An exposed tryptophan flanked by charged side chains, and polar loops punctuated by prolines: this site on UPF0235 protein MJ0618 from Methanocaldococcus jannaschii asked a binder to cover nonpolar surface while satisfying the polar groups around it.

The target sequence: MIEKIIKESREGVLIDIDVQANAKKNEIVGINEWRKRLSIKIKAPATEGKANKEIIKFFKEIFKKDVEIVSGKLNPQKTVLIGDIKKDEVIEILKRYL

The first parent, a helical minibinder of 76 residues: SIYERAKRILRREIRRLQREFGVPDSEFRRIFRQVLYEFQNWAYVLADRMTDEEIIEQFVDITIRFLREFWRERYQ

A model of the two together, with the target as the first chain:
């Protein structure tokens, strides 16, 4: 379930996400099982990097760690890195939103 | 429109996968509805970056690749 959408790395945890821009608020919607991505809504437009900045802000608020987008900066299917965190901790935190 | 073209292509390709793996019509309808909704966002994000043909082709390609793996694991 959650384990299928995250991977541990030397620097932290990678989370595969699917982003819907132009939402009313930032929220975790659920897991897209067959695309193997965490589905999220972001309250910023998809243009000019605004959604990417808001995604980083959103995940920083959730995990209290450094966040960067490591792939998919130009499309809705992205991967984020949450720094200095373990896989089990990410799973525990995500369960609060699912 | 780009949406009508994508819908036609996606229906055809996903029906082909459905037959290949013997997937129930209820699963087809659930996936197809989700895929069409996802395409709206995909096309919106990429409209200023590539042609309609490229937008459709890339979405169909990644959709069919992931769906084939998912249905192979579940229905094979």
């Amino acid at each position: 379930m959650i384990e299928k959408i995250i991977k541990e790395s030397r620097e932290g945890v990678l989370i595969d996400i699917d982003v819907q821009a132009n939402a009313k608020k930032n929220e975790i919607v659920g897991i897209n099982e067959w695309r193997k991505r965490l589905s999220i809504k972001i309250k910023a437009p998809a243009t000019e990097g605004k959604a990417n900045k808001e995604i980083i802000k959103f995940f920083k608020e959730i995990f209290k760690k450094d966040v960067e987008i490591v792939s998919g900066k130009l499309n809705p299917q992205k991967t984020v890195l949450i720094g200095d965190i373990k896989k089990d901790e990410v799973i525990e935190i995500l369960k609060r939103y699912l | 429109s780009i949406y009508e073209r994508a819908k036609r292509i996606l229906r055809r390709e996903i029906r082909r996968l459905q037959r290949e793996f013997g997937v129930p019509d209820s699963e087809f309808r659930r996936i197809f509805r989700q895929v069409l909704y996802e395409f709206q966002n995909w096309a919106y994000v990429l409209a200023d970056r590539m042609t309609d043909e490229e937008i459709i082709e890339q979405f169909v390609d990644i959709t069919i690749r992931f769906l084939r793996e998912f249905w192979r694991e579940r229905y094979q």

All structures and binding changes here were computed by a prediction model, and none was measured. Mutations always refer to the binder, and each variant was compared with its parent, the best design up to that point.

The Trp42Tyr + Tyr44His + Thr63Asp + Phe70Trp variant was dropped, with far weaker predicted binding. In the parent's second helix, Trp42 lay against target Asn75, Pro76 and Gln77, and Tyr44 hydrogen-bonded to target Asn22. From the third helix, Thr63 and Phe70 touched target Trp34. The variant could not be placed reliably, so the cause stayed unclear.

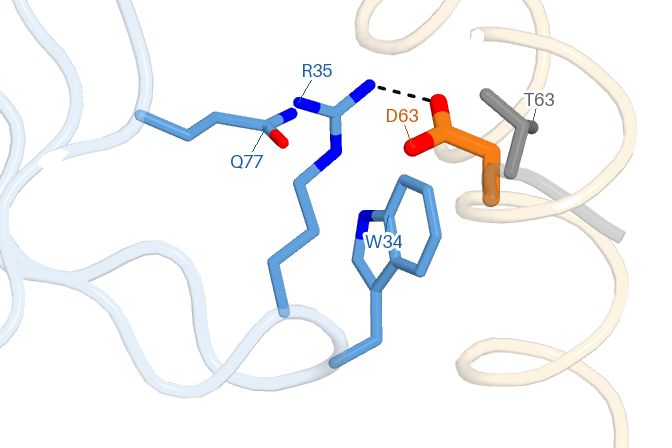
Thr63Asp beside target Trp34, Arg35 and Gln77, with the old side chain gray, the new one orange and target residues blue. Only one of the repeated predictions is pictured each time, with dashes for its possible hydrogen bonds; only those that persist from model to model count as bonds in the text.

For Ile31Met + Val35Trp + Glu38Trp, the computed verdict was strongly unfavorable. Ile31 and Val35, on the second helix, had rested on target Trp34, while Glu38 had paired with target Arg35. Added bulk and a lost salt bridge were plausible causes, but the new pose was too uncertain to tell.

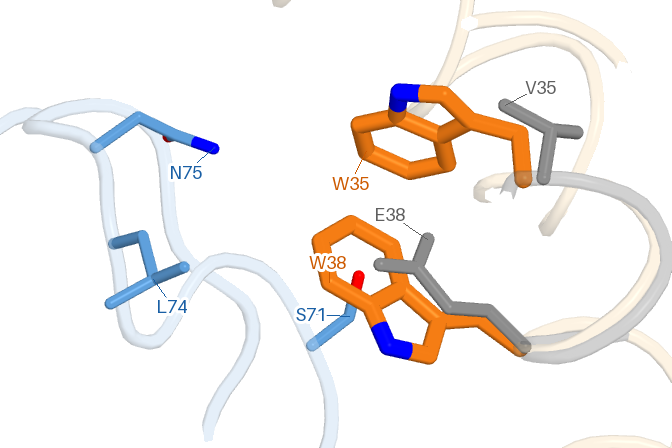
Glu38Trp and Val35Trp with target Ser71, Leu74 and Asn75, the old binder laid onto the new pose.

Gln34Glu, in the second helix, left predicted binding about as it was. Glutamate kept the hydrogen bonds to target Asn32 and Trp34, which may explain why lost packing against that tryptophan mattered little. The parent stayed.

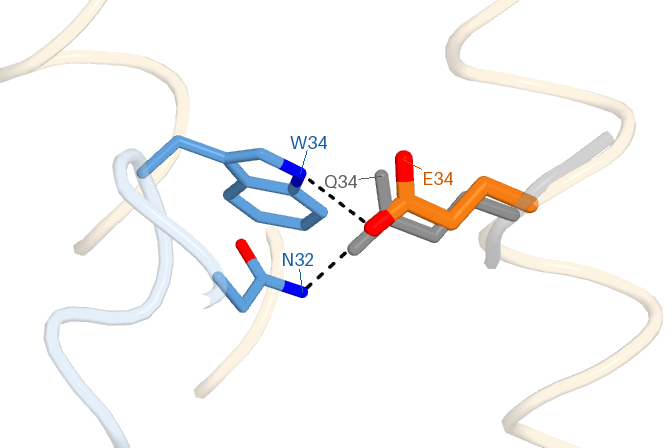
Gln34Glu with target Asn32 and Trp34.

In silico, Tyr37Asn + Glu38Asn + Trp42Ser + Val45Trp looked like a downgrade. It replaced the binder's partners for target Gln20 and Arg35, removed the large ring beside target Pro76, and put bulk where Val45 had fitted against target Ala46 and Pro76. No dependable pose emerged to separate these effects.

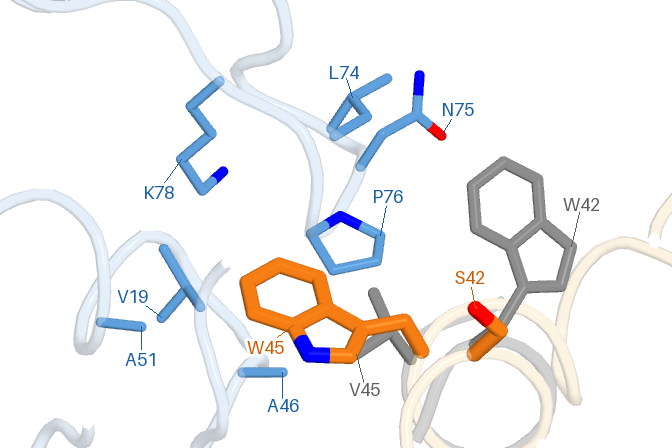
Val45Trp and Trp42Ser with target Val19, Ala46, Asn75, Pro76 and their neighbors.

Trp42Phe alone hurt predicted binding. The pose again became uncertain, suggesting that a smaller aromatic ring could not stand in for the indole across target Asn75, Pro76 and Gln77.

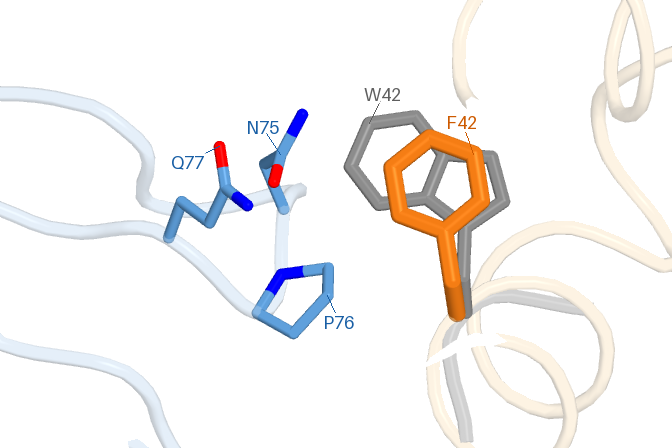
Trp42Phe with target Asn75, Pro76 and Gln77.

The Phe70Tyr variant brought no predicted gain or loss and was set aside. Either ring lay against target Trp34, so the hydroxyl seemed merely tolerated.

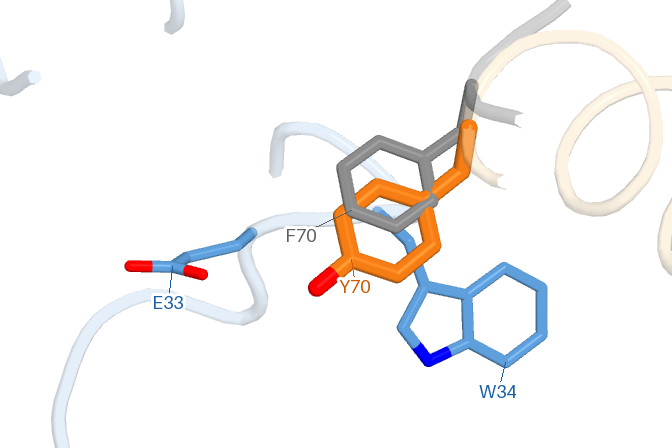
Phe70Tyr with target Glu33 and Trp34.

For Gln34Glu + Arg49Gln + Phe66Asp + Phe70Tyr, the modelled verdict was strongly favorable, and this became the parent. Asp66, in the third helix, preserved the phenylalanine's packing against target Trp34 and Arg35 and added a salt bridge to that arginine. In the binder's loop, Gln49 hydrogen-bonded to the backbone of target Leu74, a residue Arg49 had only grazed. The other two mutations had been neutral singly, so these new polar contacts were the likelier explanation, though neither was tested alone.

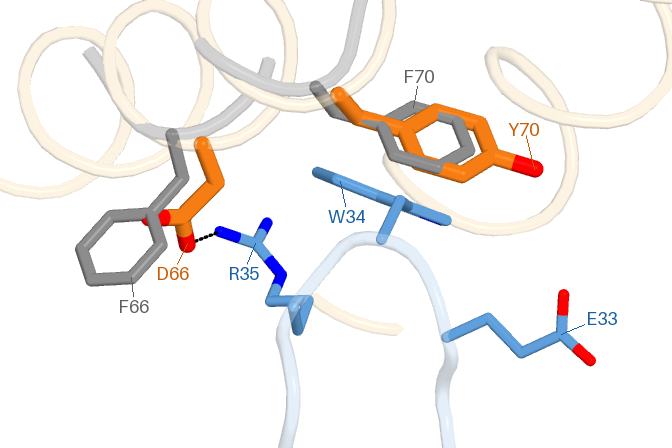
Phe66Asp and Phe70Tyr with target Glu33, Trp34 and Arg35.

Glu73Asp, late in the third helix, left computed binding essentially unchanged and was not kept. The shorter acid lost its salt bridge to target Lys36, a pairing that was apparently dispensable.

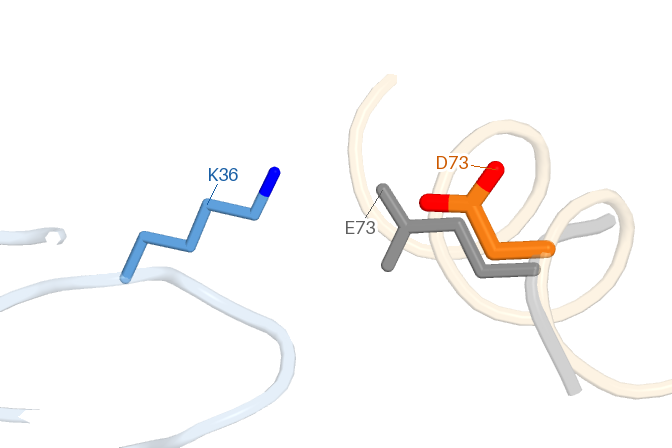
Glu73Asp with target Lys36.

When modelled, Glu20Arg + Glu34Gln + Gln49Arg + Ile62Glu looked like a major downgrade. Arg49 traded the backbone hydrogen bond to target Leu74 for packing and a salt bridge with target Glu48, while Gln34 still bonded to target Trp34. Binder position 20 stayed clear of the target and position 62 at its fringe. The lost backbone bond may have contributed, as may Ile31 slipping off target Trp34.

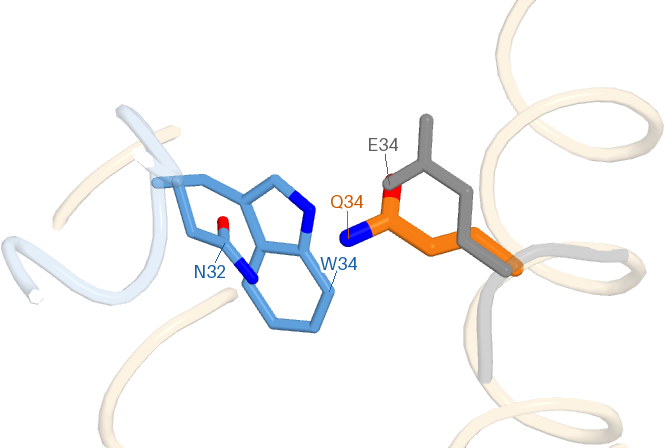
Glu34Gln with target Asn32 and Trp34.

Next came Asn41Trp + Val45Tyr + Leu67Ile + Glu73Asp, which hurt predicted binding. Both new rings on the second helix spread over more of the target, and Tyr45 bonded to target Lys78. But the hydrogen bond from Asn41 to the backbone of target Val19 disappeared, as did those from Tyr37 to target Gln20 and Glu38 to target Asn32. Extra packing seemed a poor exchange for these polar contacts.

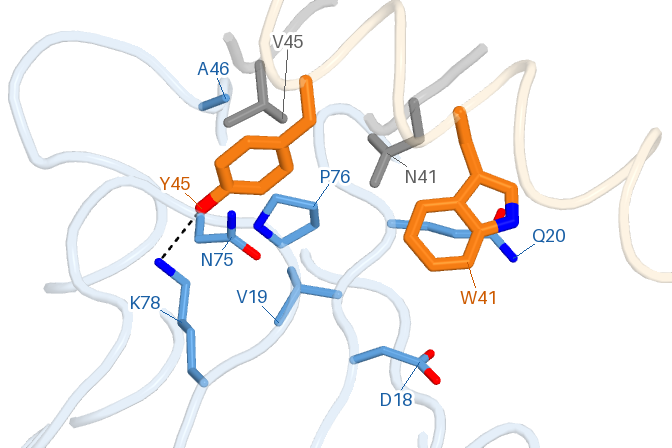
Val45Tyr and Asn41Trp with target Asp18, Val19, Gln20, Ala46, Asn75, Pro76 and Lys78.

The Glu38Asp + Gln49Ser + Leu67Ile variant was predicted to bind worse and was dropped. Asp38 held the salt bridge to target Arg35 but no longer bonded to target Asn32, and Ser49 let go of target Leu74. Ile67 still touched target Trp34, so the shortened polar side chains were the likelier cause.

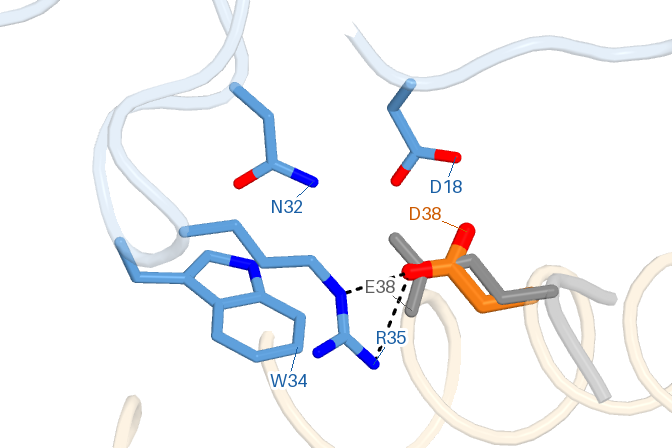
Glu38Asp with target Asp18, Asn32, Trp34 and Arg35.

On Leu67Met, the computed verdict was neutral, and leucine stayed. Methionine likewise leaned on target Trp34 from the third helix, suggesting some latitude in hydrophobic shape.

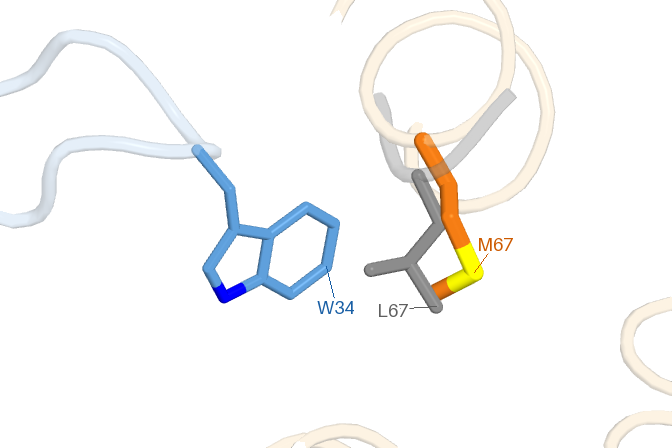
Leu67Met with target Trp34.

Glu69Tyr, on the same helix, made no real difference to predicted binding and was not retained. A salt bridge with target Lys36 gave way to ring packing against that lysine, apparently an even trade.

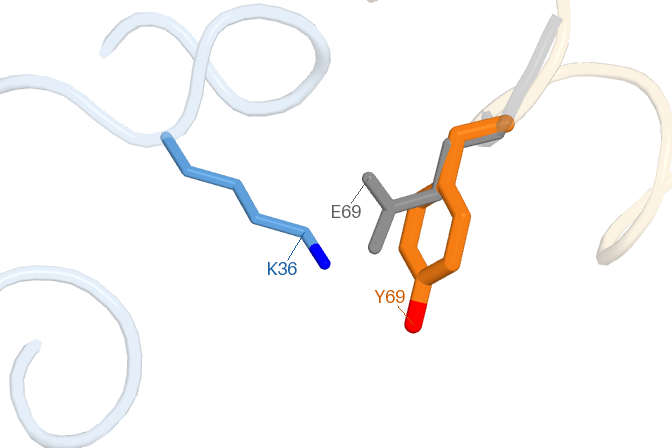
Glu69Tyr with target Lys36.

Checked in silico, Val35Ala looked like a slight upgrade and was carried forward. Alanine only brushed target Trp34, where valine had packed. Elsewhere, Asn41 gained a bond to the backbone of target Ala21 and Tyr70 met target Glu33, although Glu38 lost its bond to target Asn32. The smaller side chain may have let the helices settle differently.

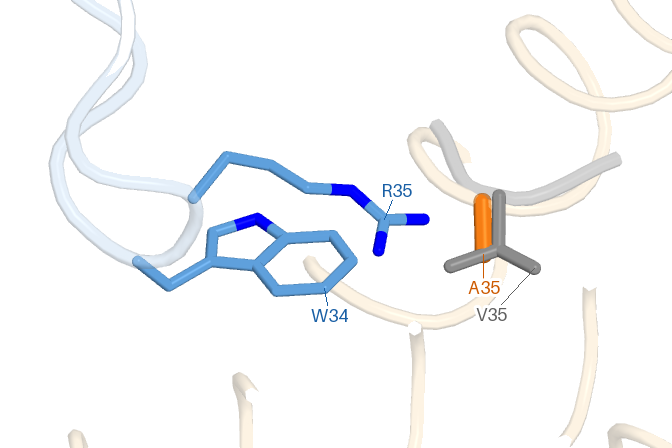
Val35Ala with target Trp34 and Arg35.

Phe32Leu did not appreciably change modelled binding, so the parent stood. Neither residue at this second-helix position made lasting contact with the target.

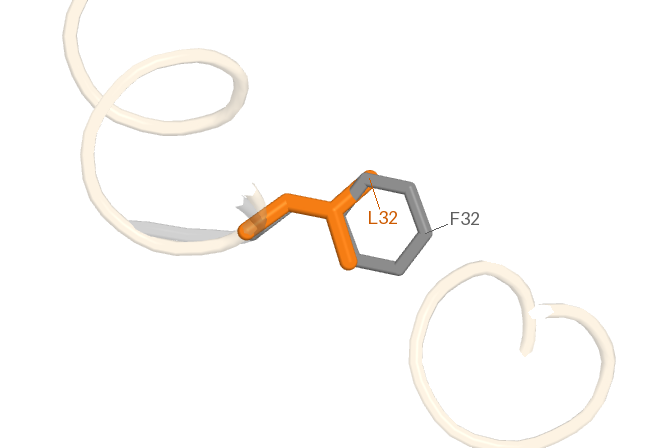
Phe32Leu, with no target residue near enough to draw.

The Phe28Tyr + Gln40Pro + Ile62Val variant was predicted to bind better and became the parent. Binder positions 28 and 40 made no consistent target contact before or after, and position 62 still only skimmed target Arg35 and Gln77, so their own contacts did not explain the gain. Elsewhere, Tyr44 gained a bond to the backbone of target Ala46, Glu38 recovered target Asn32, and Ala35 closed on target Trp34, while contacts with target Gln20 and Asn75 thinned. Proline can bend a helix, but its role here was not isolated.

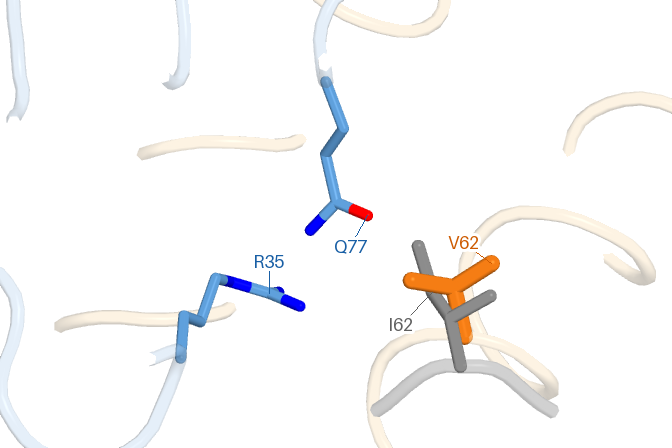
Ile62Val with target Arg35 and Gln77.

For Glu34Gln + Glu38Asp + Gln49Ser + Val62Lys, the prediction was strongly unfavorable. Gln34 kept its bond to target Trp34, but Asp38 and Ser49 again lost the bonds to target Asn32 and Leu74. Lys62 bonded to target Gln77 while bringing positive charge near target Arg37, possibly a further penalty.

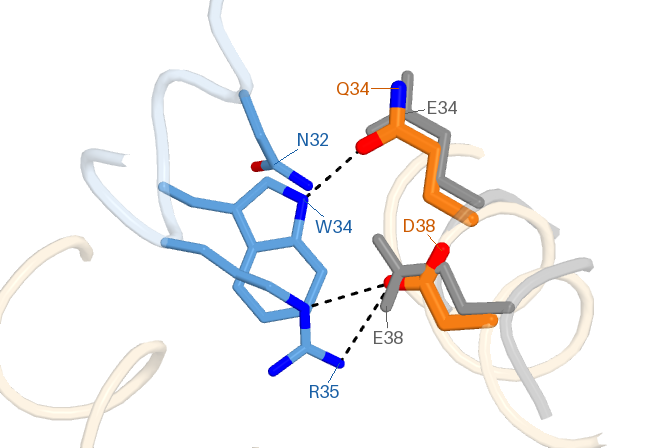
Glu38Asp and Glu34Gln with target Asn32, Trp34 and Arg35.

Asp48Tyr + Thr63Tyr + Tyr70Leu, spanning the loop and third helix, greatly weakened predicted binding. Tyr48 gained contacts with target Ala46 and Thr47, and Leu70 still touched target Trp34. Tyr63, however, lost threonine's hydrogen bond to target Arg35, while Ala35 and Glu38 parted from target Trp34 and Asn32, respectively. The larger residue at binder position 63 may have disturbed that fit.

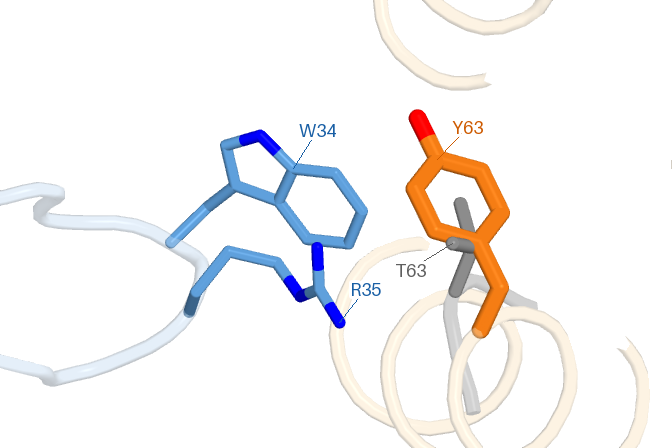
Thr63Tyr with target Trp34 and Arg35.

In the model, Trp42His looked like a large downgrade. Tryptophan had covered target Pro76 and Gln77, whereas histidine scarcely reached the proline. Together with the phenylalanine result, this suggested that the patch needed the indole's broad face.

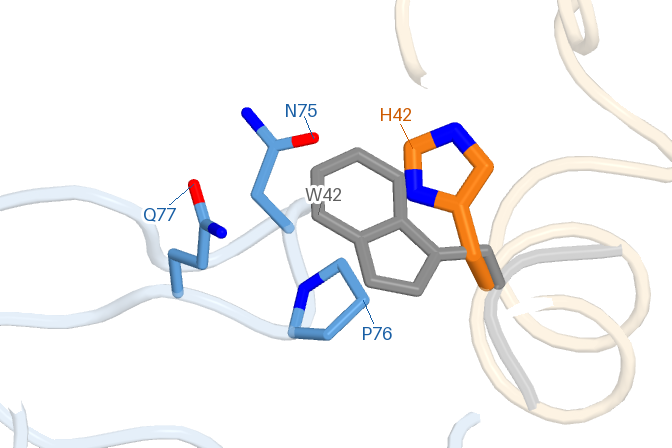
Trp42His with target Asn75, Pro76 and Gln77.

The best design overall carried Phe28Tyr + Gln34Glu + Val35Ala + Gln40Pro + Arg49Gln + Ile62Val + Phe66Asp + Phe70Tyr. Its interface was modelled with confidence, and its predicted binding was far better than the starting design's.

Its sequence: SIYERAKRILRREIRRLQREFGVPDSEYRRIFREALYEFPNWAYVLADQMTDEEIIEQFVDVTIRDLREYWRERYQ

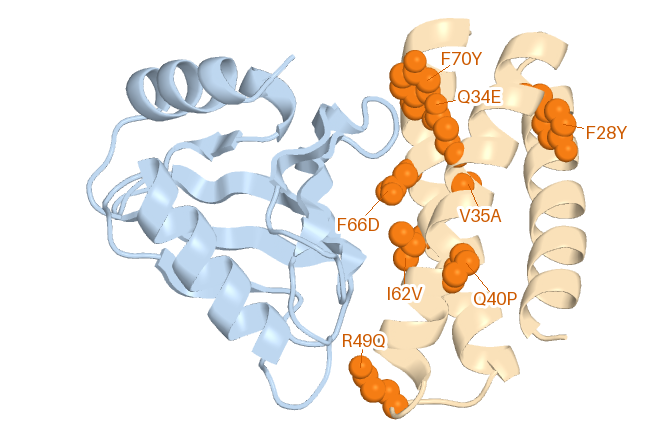
The whole final complex, target pale blue and binder pale orange, with side chains that differ from the start as orange spheres.

The predictions favored a binder that surrounded target Trp34 with Ile31, a small residue at 35, leucine or methionine at 67 and an aromatic ring at 70, plus a hydrogen bond from position 34. Target Arg35 was best served by acids at binder positions 38 and 66 and by Thr63, with glutamate at 38 long enough to reach target Asn32 too. Target Pro76 called for tryptophan at binder position 42, with Val45 alongside. Asn41, Tyr44 and Gln49 of the binder supplied hydrogen bonds to the target's backbone, while individual salt bridges to target Lys36 appeared optional.

The clearest thing to avoid was a smaller ring at binder position 42. Less directly, because the mutations came in groups, the predictions also disfavored shortening binder residues 38 and 49, placing a charge at 62, or putting large aromatics at 35, 38, 41, 45 and 63.